User: The target is an XRE family transcriptional regulator from Pseudomonadota: MANKLTIPAELPDENDLRAVLAYNMRLFRVNKGWSQEELARQCGLDRTYVSAIERKRWNIALSNIEKMANALGIPAYELLLPPQARLAMMSQNI

The starting design is a 94-residue minibinder: SRRRARAIDRVLDRYHRRLQALIEDVARAGGGPLNPSFPRRYRRLLRSLARDLGRRDRRFGRLARRFARLPLSPVDFLIGFTYLYQTVRRKARQ

Here is the predicted structure of the unmutated complex.
Amino acid sequence: MANKLTIPAELPDENDLRAVLAYNMRLFRVNKGWSQEELARQCGLDRTYVSAIERKRWNIALSNIEKMANALGIPAYELLLPPQARLAMMSQNI
Amino acid sequence: SRRRARAIDRVLDRYHRRLQALIEDVARAGGGPLNPSFPRRYRRLLRSLARDLGRRDRRFGRLARRFARLPLSPVDFLIGFTYLYQTVRRKARQ
Repeated sequence: MANKLTIPAELPDENDLRAVLAYNMRLFRVNKGWSQEELARQCGLDRTYVSAIERKRWNIALSNIEKMANALGIPAYELLLPPQARLAMMSQNI
Repeated sequence: SRRRARAIDRVLDRYHRRLQALIEDVARAGGGPLNPSFPRRYRRLLRSLARDLGRRDRRFGRLARRFARLPLSPVDFLIGFTYLYQTVRRKARQ
């Protein structure tokens, strides 16, 4: 069962940390060309667990955030940074 | 107008599919988002989107061109696409 390599059509609610995490996980794995299954394999997590996080169903242990960030090759805070904050930094450079 | 909003929706859907195809090319390249050709391809896609949106509403063409001119990482291009899709769809319906 292959998950689509799609990005969401809407930004998350920046005050909803689970929504932010779900969006960022999908964004960074899609940027690598990774399905949910591939991300799970790379970080040693169950695909069902990765899927549940992307559906905003779970409180996630910090250690699992670290595992995902390490697999994605990014600092862990990137998974928790609202994309609206990145957009604000982009706007400042115009 | 509802007719213009539907035309804009069709443009957004078309470019979302084109973005998905580009992401799939990244996946086929073995998850190589650092390939220098992908930032150029994302930027070209944004410029084309800006042109097509601008034919319907100049505000939206200008907005998309602002992102196309920024020195964006691939992840930032993906966030920009999400923001544009959400914002343009919302404003077109007002």

Where do they meet?

Expert: The binder's first helix runs along the target's loop at Leu5 to Ile7. Its fourth helix covers a largely hydrophobic surface including target Leu11, Tyr23, Leu27, Phe28, Leu87 and Met90. All structures and binding effects here are computed, not measured.

User: Binder Tyr85 only grazes target Ala9. Any binding benefit from Tyr85Ile?

Expert: Yes, a predicted benefit, so this variant becomes the parent sequence. Ile85 also just grazes Ala9, but binder His16 gains contacts and Gln20 hydrogen-bonds to target Thr6, suggesting an indirect effect.

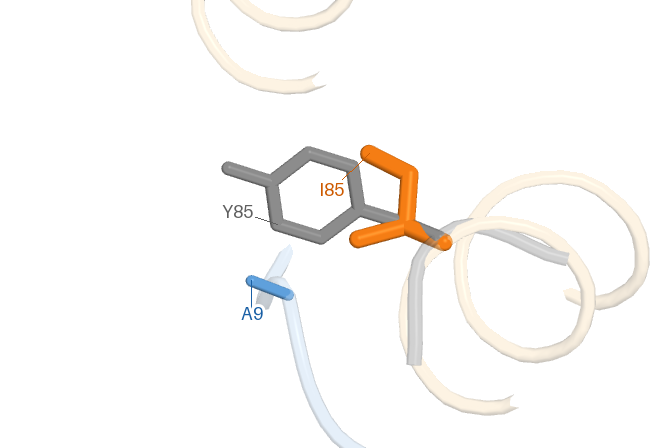
Tyr85Ile beside target Ala9, with the old side chain gray, the new one orange and target residues blue. In every panel, a dashed line is a polar contact in that particular model; the text follows the consensus of the predictions, so the two can differ.

User: Binder Gln20 contacts target Lys4 and Thr6, and Pro33 rests on target Val30 and Asn31. Do Gln20Asn and Pro33Leu make a better or worse binder?

Expert: A better binder, as modelled, and both mutations stay. Asn20 hydrogen-bonds to target Ile7's backbone, and Leu33 bonds backbone to backbone with target Asn31. Either could help; leucine offers a backbone NH that proline lacks.

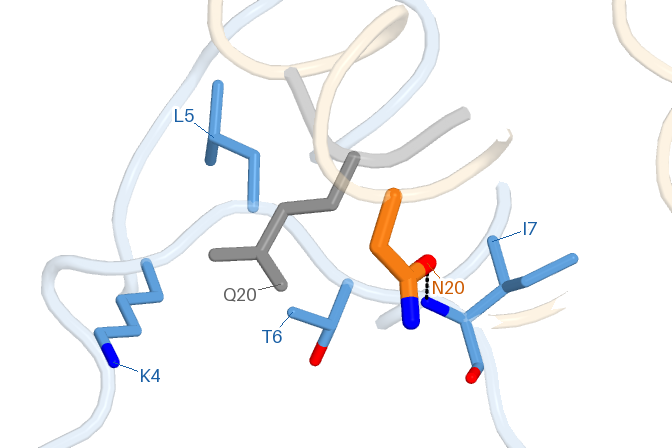
Gln20Asn beside target Lys4 to Ile7.

User: Binder Gly32 skims target Asn31 to Gly33, while Val75 sits against target Leu27, Phe28 and Asn31. Are Gly32Gln and Val75Tyr likely to strengthen binding?

Expert: No, they are predicted to weaken it greatly, and the parent stays. No reliable pose emerges, so contacts cannot explain why.

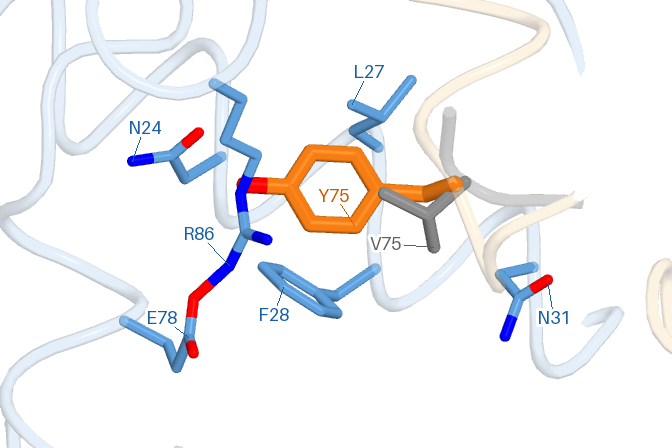
Val75Tyr with target Leu27, Phe28 and Asn31.

User: Binder Leu19 touches target Ile7, and Leu33 holds target Asn31. Any benefit from Leu19Phe with Leu33Ile?

Expert: None. The pair is a large predicted liability and is dropped. The binder's placement becomes uncertain; the bulkier ring or the branching near the backbone might fit poorly.

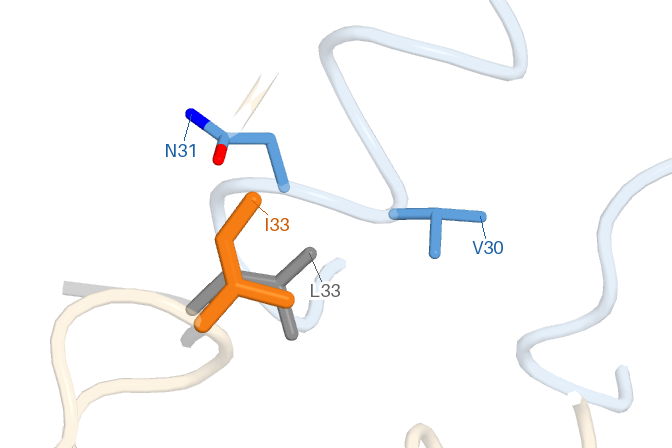
Leu33Ile beside target Val30 and Asn31.

User: Binder Arg56 and Lys91 make no lasting target contact. Is the binder better or worse with Arg56Tyr and Lys91Arg?

Expert: Better, by prediction, and both join the parent sequence. Neither new residue engages the target. Binder Gln86 gains packing against target Leu11, but the contacts offer no clear explanation.

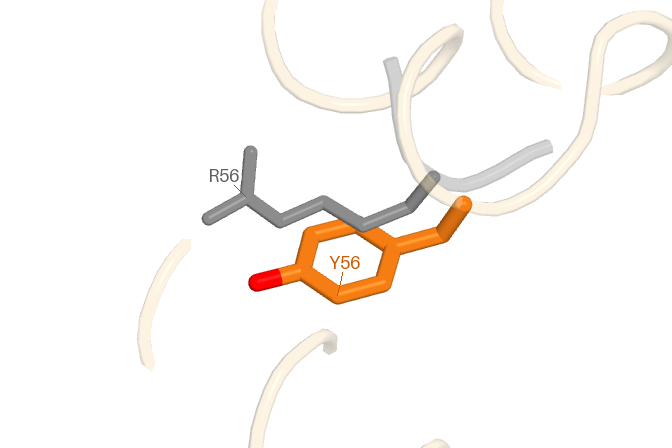
Arg56Tyr, with no target residue close enough to draw.

User: Binder Gly32 skims the target around Lys32, and Phe81 brushes target Ile7. Are Gly32Val and Phe81Leu likely to strengthen binding?

Expert: No, expect much weaker binding; neither is kept. Val32 makes only glancing contact, Leu81 makes no stable one, and binder Ile23 and Glu24 lose their packing against target Leu5. The binder's loop may need glycine's flexibility, though either mutation could be responsible.

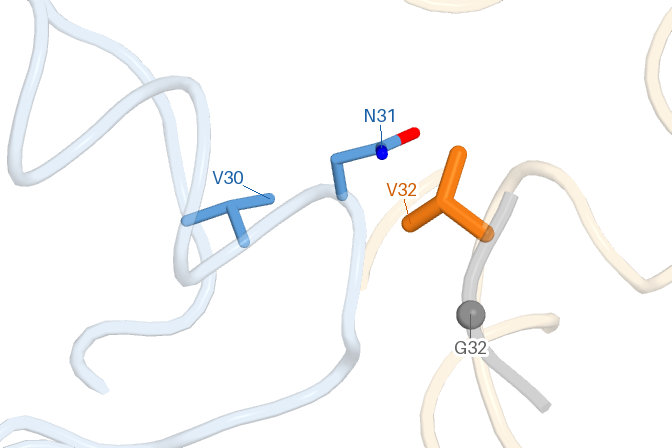
Gly32Val near target Val30 and Asn31, with the old binder laid onto the new pose.

User: Binder Leu72 rests on target Met90, while Gln86 contacts target Glu10 and bonds to Leu11's backbone. Any benefit from Leu72Ile with Gln86Asn?

Expert: None. They carry a heavy predicted cost and are discarded. Ile72 hardly reaches Met90, and Asn86 loses the backbone bond, probably because it is shorter. Binder Asp76 also loses its salt bridge to target Arg86.

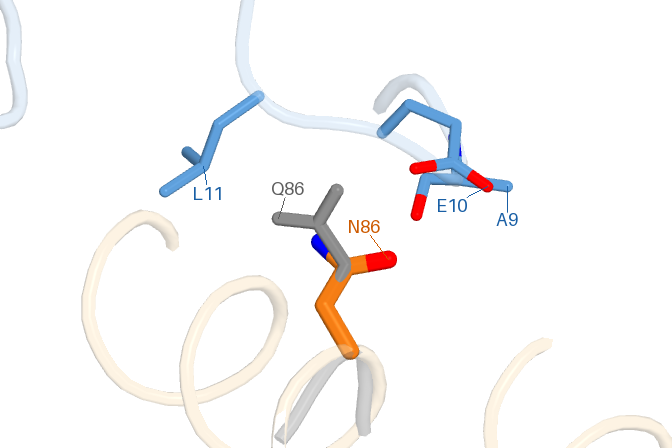
Gln86Asn beside target Ala9, Glu10 and Leu11.

User: Binder Asn20 touches target Thr6 and bonds to Ile7's backbone, and Ile85 now rests on target Ala9. Do the reversions Asn20Gln and Ile85Tyr make a better or worse binder?

Expert: A far worse one in the predictions, so the parent stands. Both residues retain their packing, but the Ile7 bond and the salt bridge to target Arg86 disappear, which may account for the drop.

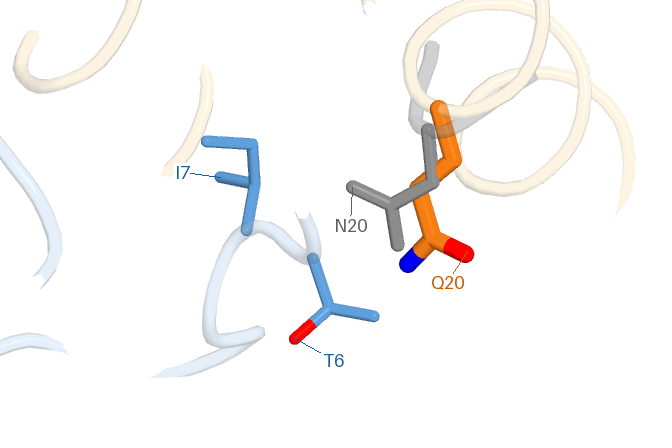
Asn20Gln beside target Thr6 and Ile7.

User: Binder Glu24 bonds to target Leu5's backbone, while Asp76 pairs with target Arg86 and touches Met90. Are Glu24Arg and Asp76His likely to strengthen binding?

Expert: No, they are predicted to be about neutral, and the parent is unchanged. Both polar links vanish, though His76 still touches Met90. Neither link seems essential, so the salt bridge alone probably doesn't explain the earlier losses.

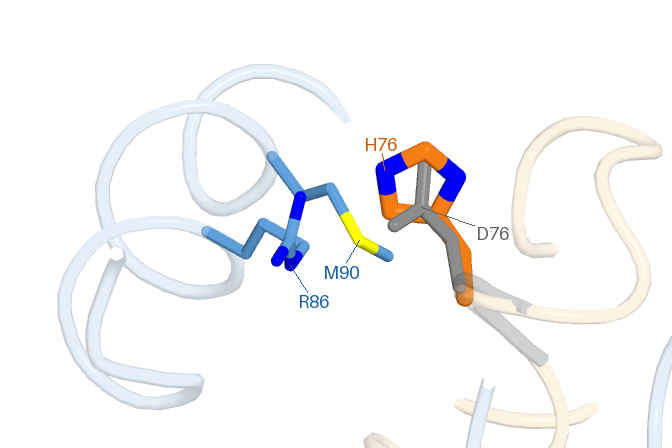
Asp76His with target Arg86 and Met90.

User: Binder Asn20 holds target Thr6 and Ile7, while Phe77 has no consistent target partner. Any benefit from Asn20Glu with Phe77Lys?

Expert: Yes, a predicted benefit, and both are carried forward. Glu20 keeps asparagine's contacts, Lys77 stays off the target, and the fourth helix's packing shifts toward target Tyr23 and Val30. Lysine may suit a position outside the interface, but neither mutation can be credited alone.

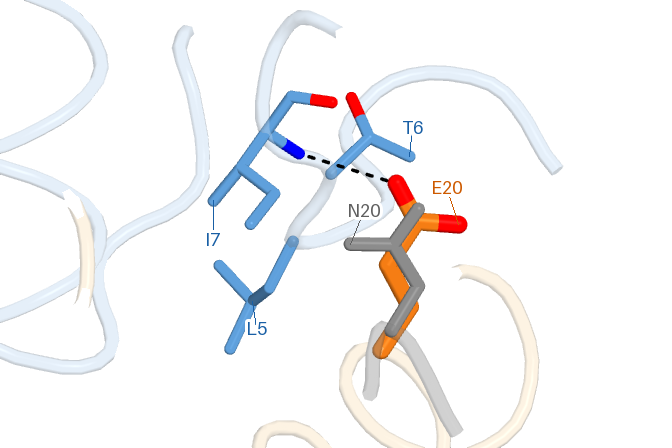
Asn20Glu beside target Leu5, Thr6 and Ile7.

User: Binder Ile23 spans target Leu5 and Val30, and Tyr83 lies against target Leu11 and Leu87. Better or worse with Ile23Val and Tyr83Lys?

Expert: Much worse, as computed, so neither stays. The shorter Val23 misses Val30, and binder Thr82 loses its hydrogen bond to target Tyr23. Lys83 still reaches both leucines, but its charge probably suits them poorly.

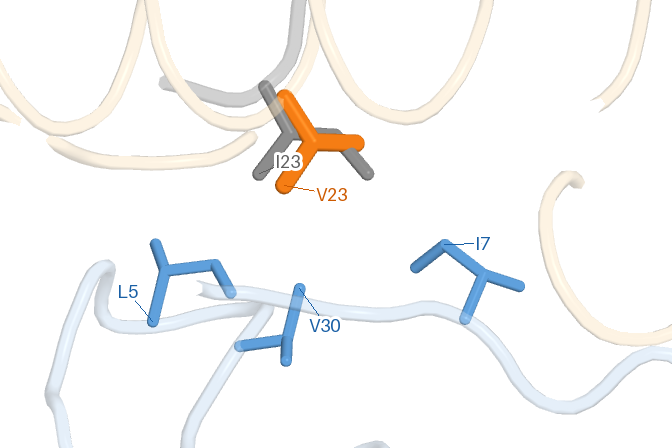
Ile23Val with target Leu5, Ile7 and Val30.

User: Binder Val75 now contacts target Phe28 and Asn31. Is Val75Tyr alone likely to strengthen binding?

Expert: No, it is predicted to weaken it, and valine stays. Tyr75 hydrogen-bonds to target Asn24 and Asn31 and touches Leu27, Phe28 and Arg86, while binder Ile79 loses target Tyr23. Despite its added contacts, the large ring may disturb how the helix sits.

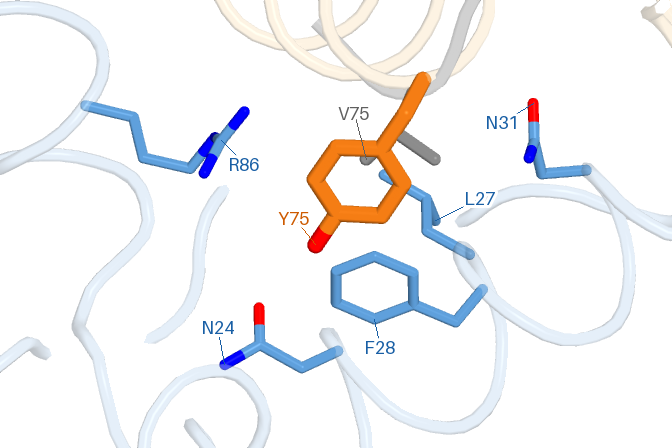
Val75Tyr among target Asn24, Leu27, Phe28, Asn31 and Arg86.

User: Binder His16 bonds to target Ile7's backbone and, like Ile85, touches target Ala9. Any benefit from His16Thr with Ile85Trp?

Expert: None. They are a major predicted liability and are left out. Thr16 loses its hold on the target, Trp85 only brushes Ala9, and binder Thr82 parts from target Tyr23. Threonine is plausibly too short to replace histidine, and tryptophan may be too bulky.

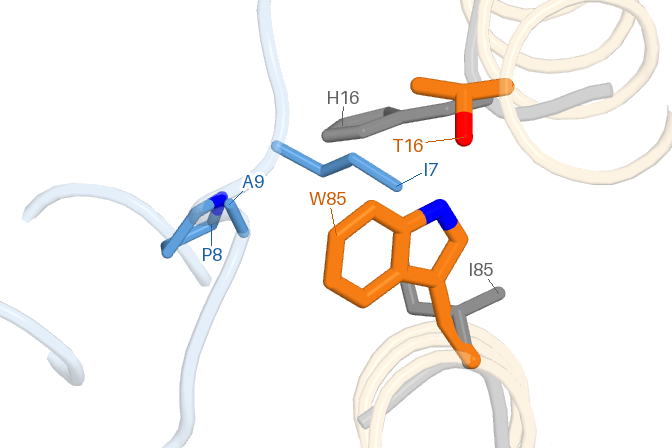
His16Thr and Ile85Trp around target Ile7, Pro8 and Ala9.

User: Binder Glu24 leans on target Leu5 and bonds to its backbone. Does Glu24Asp make a better or worse binder?

Expert: Neither; predicted binding stays comparable, and the parent keeps Glu24. Asp24 preserves the bond and leans on target Lys4 instead, so the shorter acid appears sufficient.

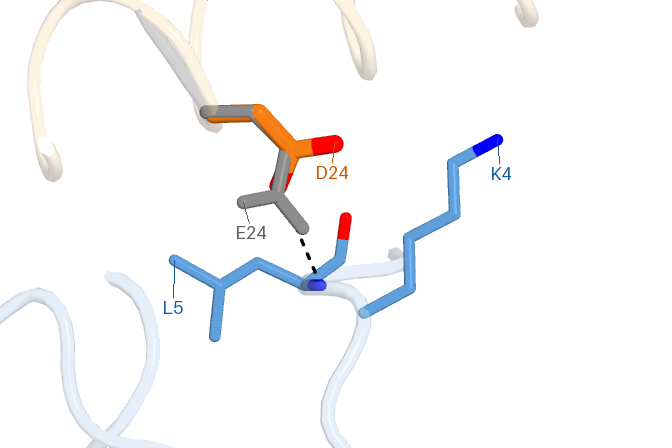
Glu24Asp beside target Lys4 and Leu5.

User: Binder Gly32 lightly touches target Asn31 to Gly33, and Leu33 shares a backbone bond with that asparagine. Are Gly32Ser and Leu33Val likely to strengthen binding?

Expert: No, modelled binding is far weaker, and both are dropped. Ser32 bonds to target Asn31's backbone and touches Lys32, but Val33 loses its backbone bond, and the bond to target Tyr23 goes too. A reshaped binder loop may unsettle the wider interface.

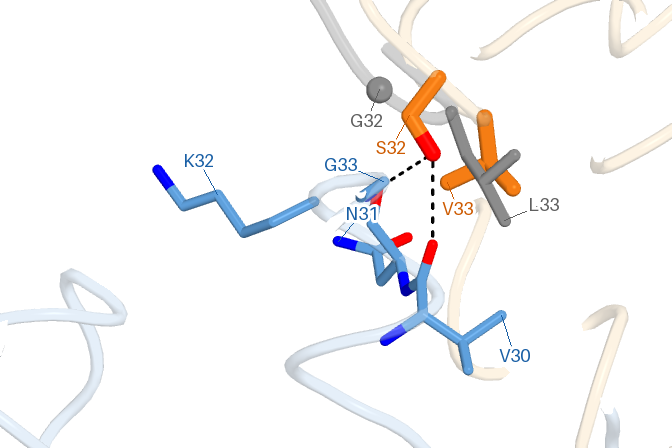
Gly32Ser and Leu33Val beside target Val30 to Gly33.

User: Binder Phe67 has no stable target contact, while Thr82 nestles against target Ala9 to Leu11 and bonds to Tyr23. Any benefit from Phe67Leu with Thr82Phe?

Expert: None. The predicted penalty is large, and the parent stands. There is no trustworthy pose to inspect, but phenylalanine lacks threonine's hydroxyl and may overfill its site.

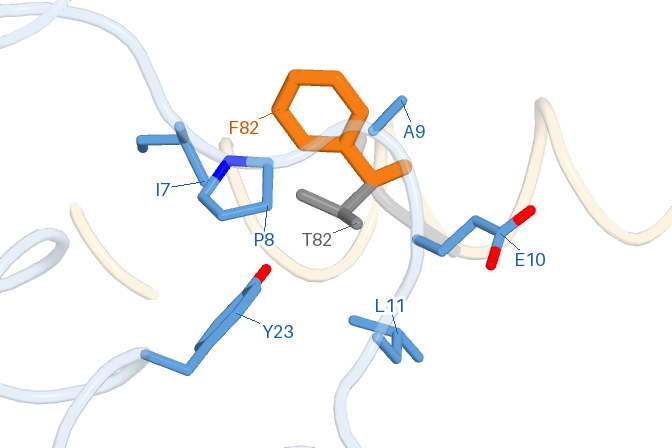
Thr82Phe with target Ile7 to Leu11 and Tyr23.

User: Which design is best overall?

Expert: The current parent, carrying Gln20Glu, Pro33Leu, Arg56Tyr, Phe77Lys, Tyr85Ile and Lys91Arg. It is predicted to be far better than the start, with a confidently modelled interface.

Its sequence is: SRRRARAIDRVLDRYHRRLEALIEDVARAGGGLLNPSFPRRYRRLLRSLARDLGRYDRRFGRLARRFARLPLSPVDKLIGFTYLIQTVRRRARQ

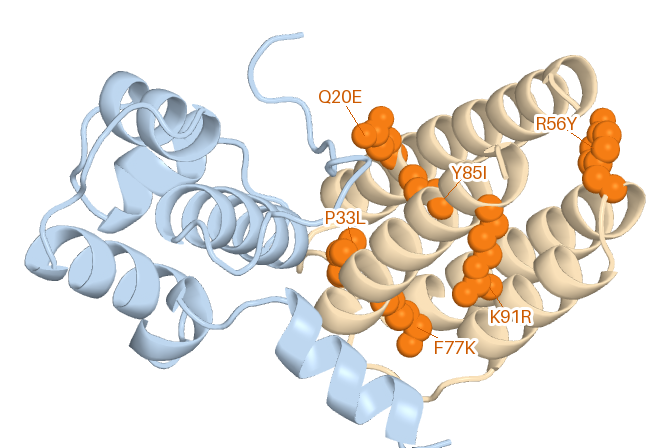
The final complex, with the target pale blue, the binder pale orange and side chains that differ from the start as orange spheres.

User: What does this target want from a binder?

Expert: The predictions favor hydrogen bonds to the target's backbone: binder His16 and Glu20 to target Ile7, binder Gln86 to target Leu11, and binder Leu33's backbone to target Asn31. They also favor well-fitted hydrophobic side chains at binder Leu19, Ile23, Leu72, Val75, Leu78, Ile79, Tyr83 and Ile85, with a small hydroxyl-bearing residue at 82 facing target Tyr23. Binder positions 24 and 76 appear more tolerant.

They disfavor tyrosine at binder position 75. Less certainly, because these mutations come in pairs, they argue against replacing Gly32, shortening residues 16, 23 or 86, beta-branching at 33, charge at 83, and aromatic bulk at 19, 82 or 85.